# Tuning a nanobody against a viral tail protein

A tryptophan on one of the target's strands is the most distinctive residue of this site, which is otherwise built mostly from loops. The target is a tail protein from a viral metagenome, possibly just one domain of it, and the binder is a 120-residue nanobody. All structures and effects on binding here are computed, not measured.

Target sequence: MAEGSVTVTTAATLIVAANPGREELVIESDTAFLWGITSSLATTNGINLAANDMLIFSTDARSYKGPVYGIVGSSTAHVHYVEILRQ

Starting nanobody: EVQLVESGGGLVQAGGSLRLSCAASGFILSKGLVTWYRQAPGKEREWVAAIDPDGNTIYADSVKGRFTISRDNSKNTVYLQMNSLKPEDTAVYYCNVEYFVSRTIYEDYWGQGTQVTVSS

Predicted complex (target, then binder):
Amino acid sequence: MAEGSVTVTTAATLIVAANPGREELVIESDTAFLWGITSSLATTNGINLAANDMLIFSTDARSYKGPVYGIVGSSTAHVHYVEILRQ
Amino acid sequence: EVQLVESGGGLVQAGGSLRLSCAASGFILSKGLVTWYRQAPGKEREWVAAIDPDGNTIYADSVKGRFTISRDNSKNTVYLQMNSLKPEDTAVYYCNVEYFVSRTIYEDYWGQGTQVTVSS
């Protein structure tokens, strides 16, 4: 299990890099932010994650292994993640 | 419909090189994570290299410095250049693409595989 925190700003910010060994990924923040899967993420195209909701990529056969980026319209969001890797 | 077709496998002597290709139809490969996997007889399938939509690459430790993944967007094709091949690289090699079909739904697709055999 790996875990970390990233300060997401008004520029597209990498939260977690692609990892083909990933089995599960959980992302949350106490501050709402927008997320996407490329560095072209903008406030006009991101997917909203509300404060204290969890973004979960977790299946035995179909975990998302790509990168996740975050962005906010103003200020910052402190985004936390937990990544489960194949043992 | 998404289709991935691997090619470029074959028999090669240890120390040799091969270039595998993964050509896609029905999907633009630069919009997804493309991963090469391999499976040797009696072993579990394992990932070897991946390239993301931004062009960032990642390699398994066992192939670092010997294999190079690349993408040619004009041909909608991802390549795996395999140098300094060893008998333990013998496997069926598969490409996989993972992508979002909608804002919240992602899927993956596999090719049929191509055999690489490295003789000593």

Numbering is sequential along each chain, with no antibody scheme applied. In the starting model, the binder's T35, W47, A50 and I58 gather around target P20, while its CDR2 reaches target T38, S39, P67 and Y69. CDR3 covers target W35, I37, F57 and the loop from R62 to K65. Each round mutates the best design so far.

## Round 1: I58P/R103S

Following I58P/R103S, the complex is predicted to be less stable. The new CDR2 proline still meets target P20, and the CDR3 serine still meets target I47. Binder D108 gains a salt bridge to target R62, but binder E98 loses target Y64 and binder Y106 loses target F57. Either mutation could be responsible, and neither is kept.

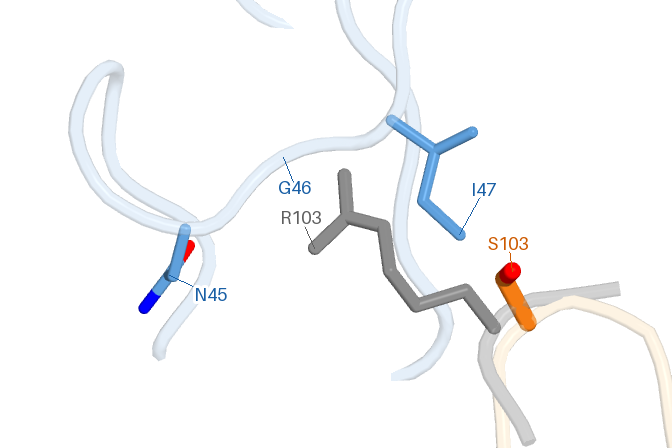
R103S beside target N45, G46 and I47, with the old side chain gray, the new one orange and the target's residues blue. Dashes in these pictures mark polar contacts in a single prediction; a bond that most other predictions lack is treated as absent in the text.

## Round 2: D52Y

The D52Y variant is predicted to engage the target far less strongly than the starting design. The CDR2 aspartate rests against target P67, whereas with tyrosine the binder cannot be placed reliably. The ring is probably too large for this spot.

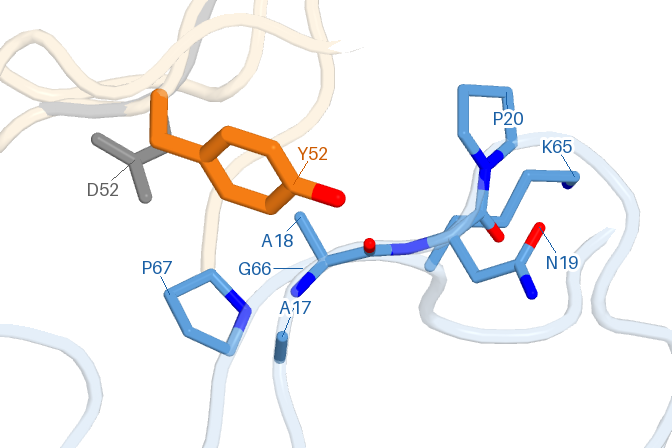
D52Y laid onto the earlier pose, near target A18, P20 and P67.

## Round 3: L33V/F100G

As long as L33V/F100G is included, the binder is expected to fall far short of the starting design. L33 in CDR1 lies against target K65 and G66, and F100 in CDR3 covers target W35, I37, F57 and Y64. No trustworthy complex emerges. Glycine would leave that hydrophobic patch bare, though the shorter valine may also contribute.

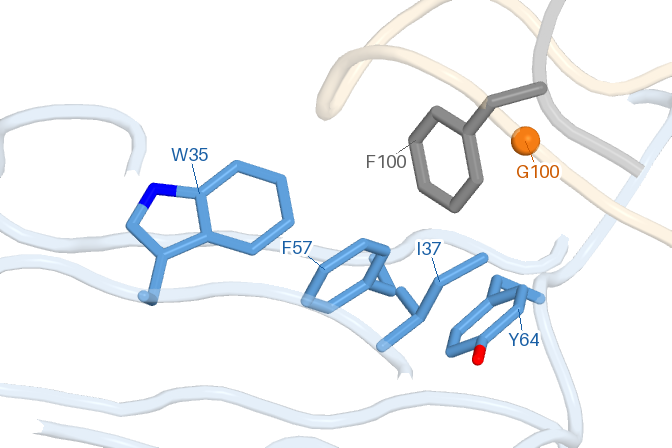
F100G with target W35, I37, F57 and Y64.

## Round 4: F100G/E107Q

With F100G/E107Q in place, the binder appears in the model to do far worse than the starting design, and its position is again uncertain. E107 in CDR3 only grazes target R62 to begin with. F100G is common to this round and the previous one, making it the likelier cause, although it is never tested alone.

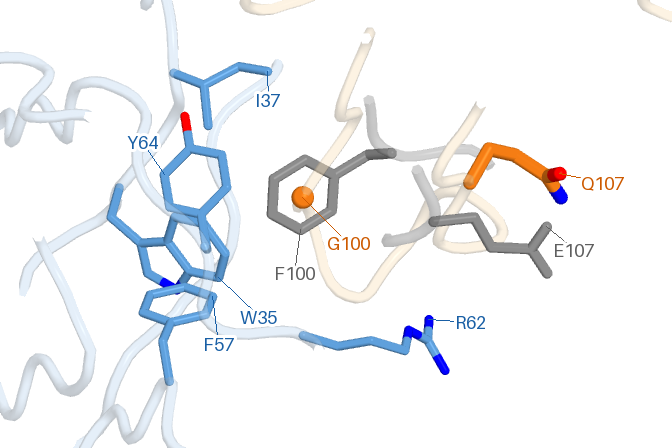
F100G/E107Q laid onto the earlier pose, near target W35, I37, F57, R62 and Y64.

## Round 5: T35S

T35S yields a binder predicted to grip the target less firmly than the starting design. The CDR1 threonine touches target P20, and serine does not hold that contact. The two differ by just a methyl group, which presumably supplies nonpolar surface for the proline ring.

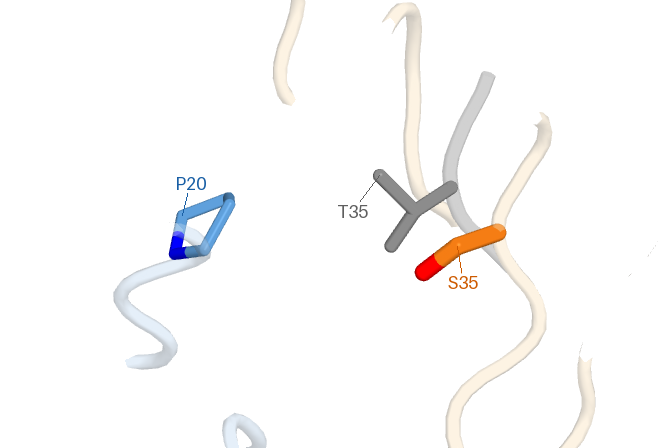
T35S beside target P20.

## Round 6: T35Y/D52I

With T35Y/D52I installed, the binder is expected to prove far inferior, and the model finds no convincing arrangement. Both mutations add bulk, where the binder meets target P20 and P67 respectively. Crowding is plausible at either position.

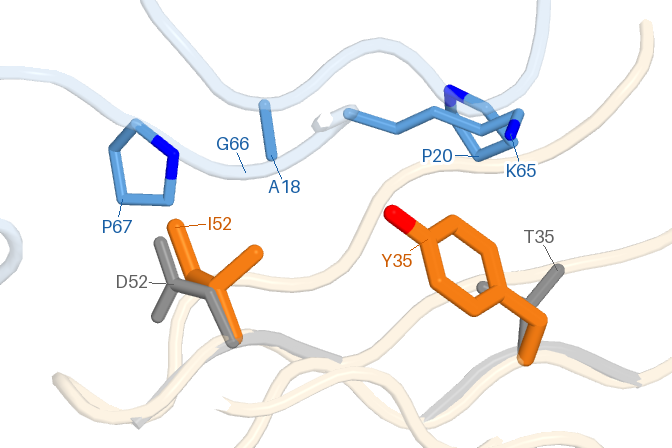
T35Y/D52I laid onto the earlier pose, near target A18, P20 and P67.

## Round 7: T35A/E98L

Following T35A/E98L, the complex is predicted to be much less stable, with no dependable binding geometry. Alanine shortens the side chain facing target P20. In CDR3, E98 lies along target Y64 and K65 and hydrogen-bonds to the K65 backbone, which a leucine side chain cannot do. Both losses may count.

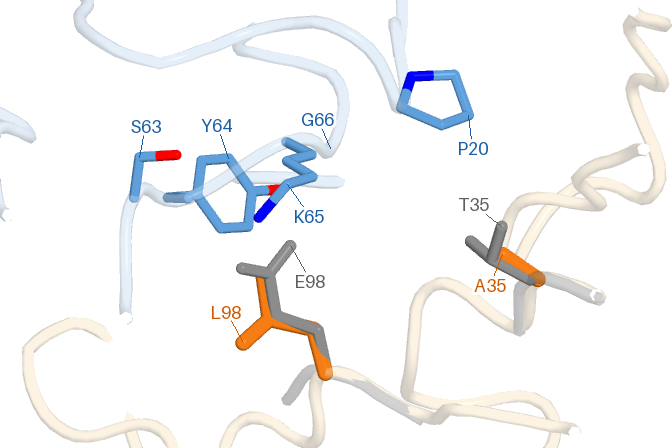
E98L/T35A laid onto the earlier pose, near target P20, Y64 and K65.

## Round 8: D54G/Y106P

The D54G/Y106P variant is predicted to engage the target far less strongly, and its placement is unresolved. D54 in CDR2 hydrogen-bonds to target S39 and Y69. Y106 in CDR3 lies against target F57, R62, S63 and Y64, and its backbone bonds to R62. Glycine removes the carboxylate, while proline removes both the aromatic ring and a backbone NH, so either could explain the result.

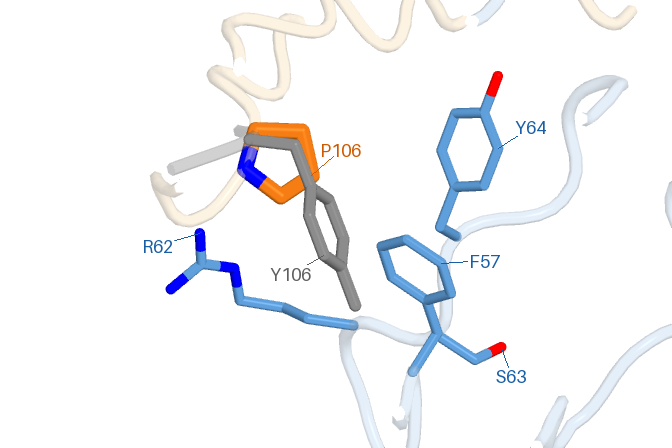
Y106P laid onto the earlier pose, near target F57, R62, S63 and Y64.

## Round 9: Y106H

As long as Y106H is included, the binder is expected to track the starting design closely. Histidine touches only target R62, without the tyrosine's hydrogen bonds. Binder D54 also loses target T38, and binder E98 no longer lies against target K65. The contacts do not explain why so little changes, but tyrosine seems dispensable. The starting design stays.

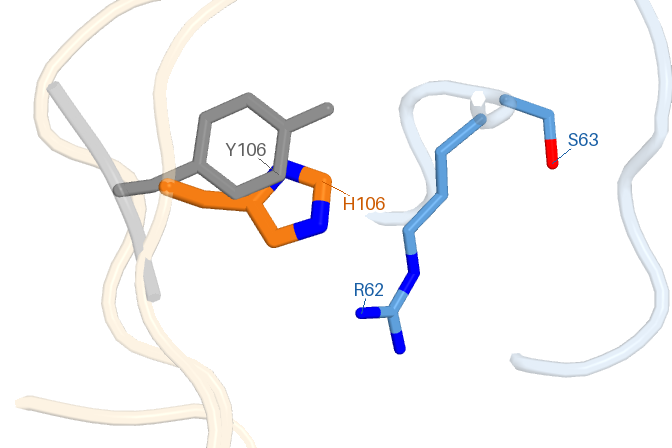
Y106H near target R62 and S63, with the old binder laid onto the new pose.

## Round 10: D52S/Y106F

With D52S/Y106F in place, the binder appears to match the starting design in predicted binding. Serine only brushes target P67, and binder P53 loses target T38. Phenylalanine gives up the hydrogen bonds but keeps the tyrosine's neighbours and adds target T59, while binder D108 pairs with target R62. Gains and losses may cancel, and the pair is not kept.

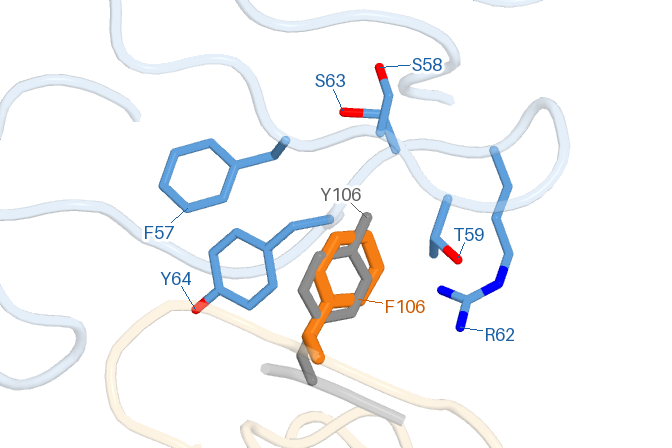
Y106F among target F57, T59, R62, S63 and Y64.

## Round 11: P53T/N56M

P53T/N56M yields a binder predicted to grip less firmly than the starting design. Both positions are in CDR2. Threonine keeps the contact with target T38, but methionine loses the asparagine's faint touch on target Y69. Binder D54, E98 and Y106 lose target T38, Y64 and F57 respectively, suggesting that the whole binder sits slightly differently.

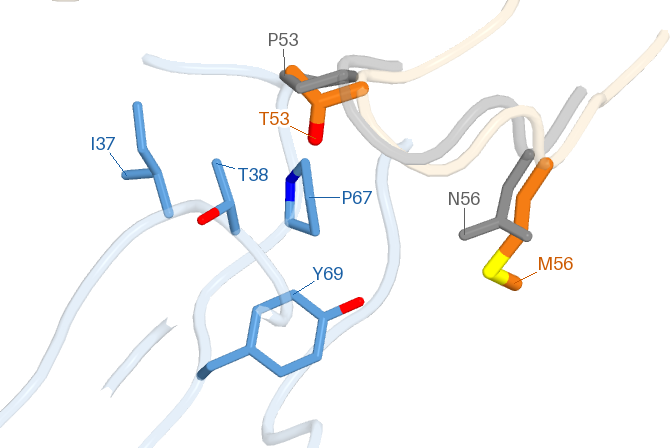
P53T/N56M near target I37, T38, P67 and Y69.

## Round 12: I105T/Y106F

With I105T/Y106F installed, the binder is expected to prove superior, and it becomes the best design so far. Neither side chain at CDR3 position 105 makes lasting target contact. F106 lies against target R62, S63 and Y64 and keeps the backbone bond to R62, which also forms a salt bridge with binder D108. That bridge appears in rounds 1 and 10 too, so it is not enough by itself. Threonine may suit an exposed position better than isoleucine, but neither mutation is isolated.

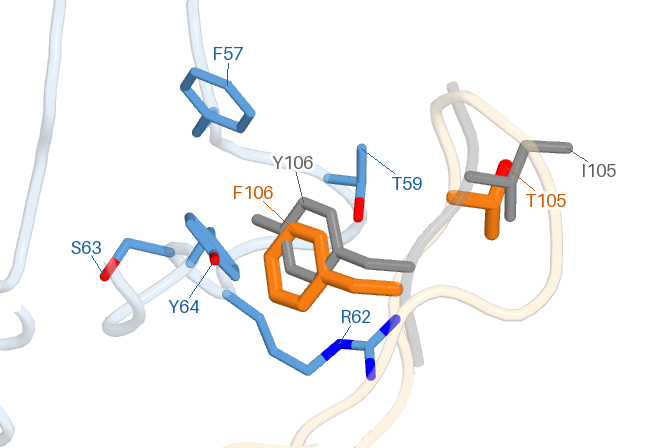
Y106F/I105T near target F57, R62, S63 and Y64.

## Round 13: F100L

Following F100L, the complex is predicted to be more stable, and the mutation is carried forward. In the round 12 design, F100 touches target I37, F57 and Y64. Leucine keeps these and reaches target W35 as well. Binder T104 now meets target W35 and F57, and binder R103 hydrogen-bonds to the backbone of target N48. A smaller, still hydrophobic side chain probably lets CDR3 settle closer while covering the patch.

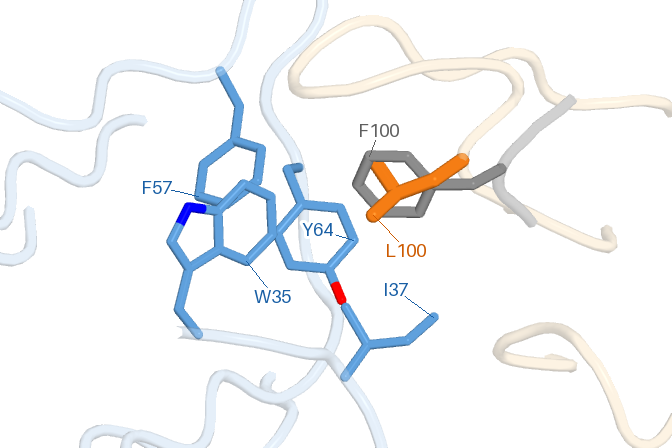
F100L against target W35, I37, F57 and Y64.

## Round 14: L33S/E98T

The L33S/E98T variant is predicted to engage the target far less strongly than the best design so far, and no reliable complex forms. By now, binder L33 touches target A18 and K65, and binder E98 bonds to the backbone of target K65 and G66. Both replacements are shorter and probably cannot reach this loop.

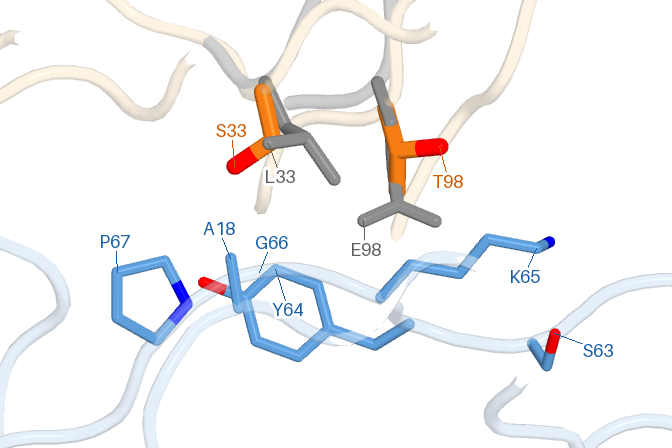
E98T/L33S near target A18, Y64, K65 and G66.

## Round 15: D52T/F106Y

As long as D52T/F106Y is included, the binder is expected to trail the best design so far by a wide margin. Threonine only skims target A18 and P67. Tyrosine bonds to the backbone of target R62 and S63 but loses F57, T59 and Y64. Binder E98 gains a salt bridge to target K65 yet loses its bond to G66, and binder A50 leaves target P20. Since earlier designs tolerate Y106, the branched threonine is suspect, though the pair is not separated.

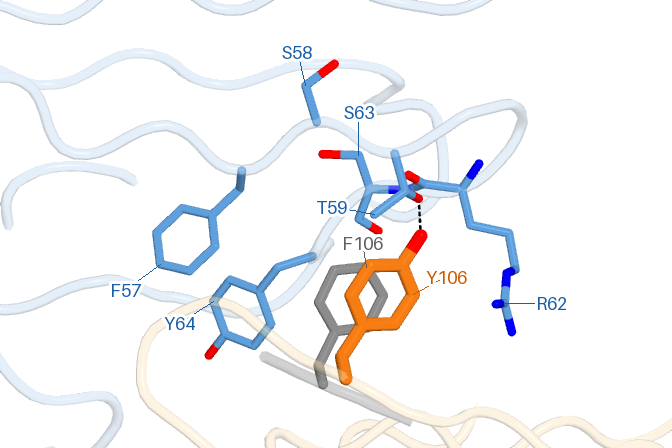
F106Y near target F57, T59, R62, S63 and Y64.

## Round 16: D52Y/T105H

With D52Y/T105H in place, the binder appears to fall far below the best design so far, and its modelled position is unreliable. Binder T105 makes only glancing contact with target S58. Given round 2, tyrosine crowding target P67 could account for the whole result.

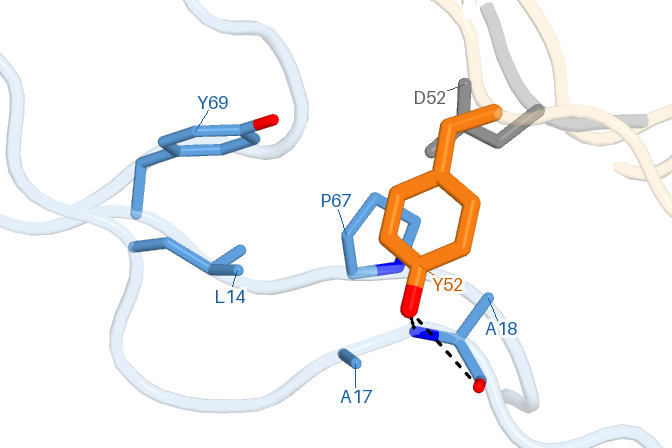
D52Y near target A17, A18, P67 and Y69.

## Round 17: T57I

T57I yields a binder predicted to grip less firmly than the best design so far. This CDR2 position makes no consistent target contact with either side chain. Even so, binder T104 loses target W35 and a backbone bond with target S58, and binder F106 loses target F57. The effect seems indirect, and its route is unclear.

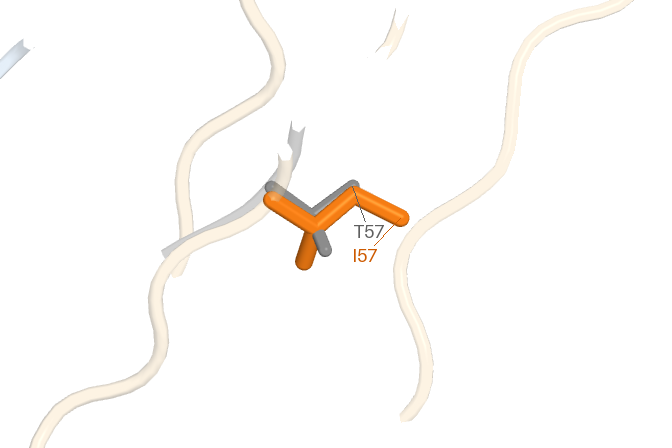
T57I, with no target residue close enough to draw.

## Round 18: V34T/R103G

With V34T/R103G installed, the binder is expected to prove superior to the best design so far, and both mutations are kept. CDR1 position 34 stays off the target. Glycine gives up the arginine's bond to target N48 and only grazes target W35 and I47, while binder P53 gains target P67. Glycine might ease a turn in CDR3, but the contacts offer no clear explanation, and V34T may contribute.

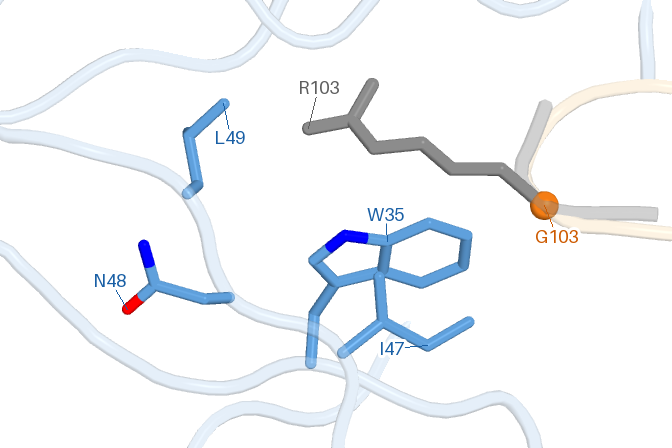
R103G near target W35, I47, N48 and L49.

## What this target wants

The best design overall carries V34T/F100L/R103G/I105T/Y106F. It is predicted to bind far better than the start, with a confidently modelled interface.

Final nanobody: EVQLVESGGGLVQAGGSLRLSCAASGFILSKGLTTWYRQAPGKEREWVAAIDPDGNTIYADSVKGRFTISRDNSKNTVYLQMNSLKPEDTAVYYCNVEYLVSGTTFEDYWGQGTQVTVSS

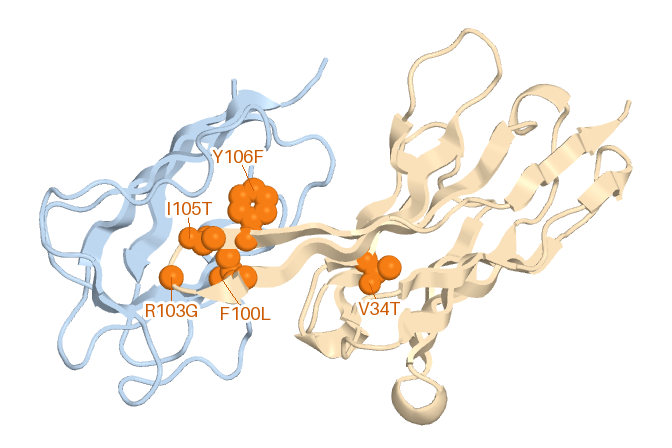
The final complex, with the target pale blue, the binder pale orange and the side chains that differ from the start as orange spheres.

The predictions favor a hydrophobic side chain at binder position 100, leucine over phenylalanine, to cover target W35, I37, F57 and Y64, with binder T104 alongside. At 106 they favor a ring against the target's R62 loop: the best design uses phenylalanine, and tyrosine and histidine are tolerated in the starting background. Binder D108 and E44 form salt bridges with target R62 and R86.

They also favor keeping binder T35 against target P20, surrounded by W47, A50 and I58, and a small, unbranched residue at 52 beside target P67. Binder L33, D54 and E98 look worth preserving, the first for nonpolar contact and the others for hydrogen bonds, although each is only changed alongside another mutation.

The choices to avoid are serine at 35, tyrosine at 52 and isoleucine at 57, and probably also glycine at 100, proline at 106 and branched side chains at 52.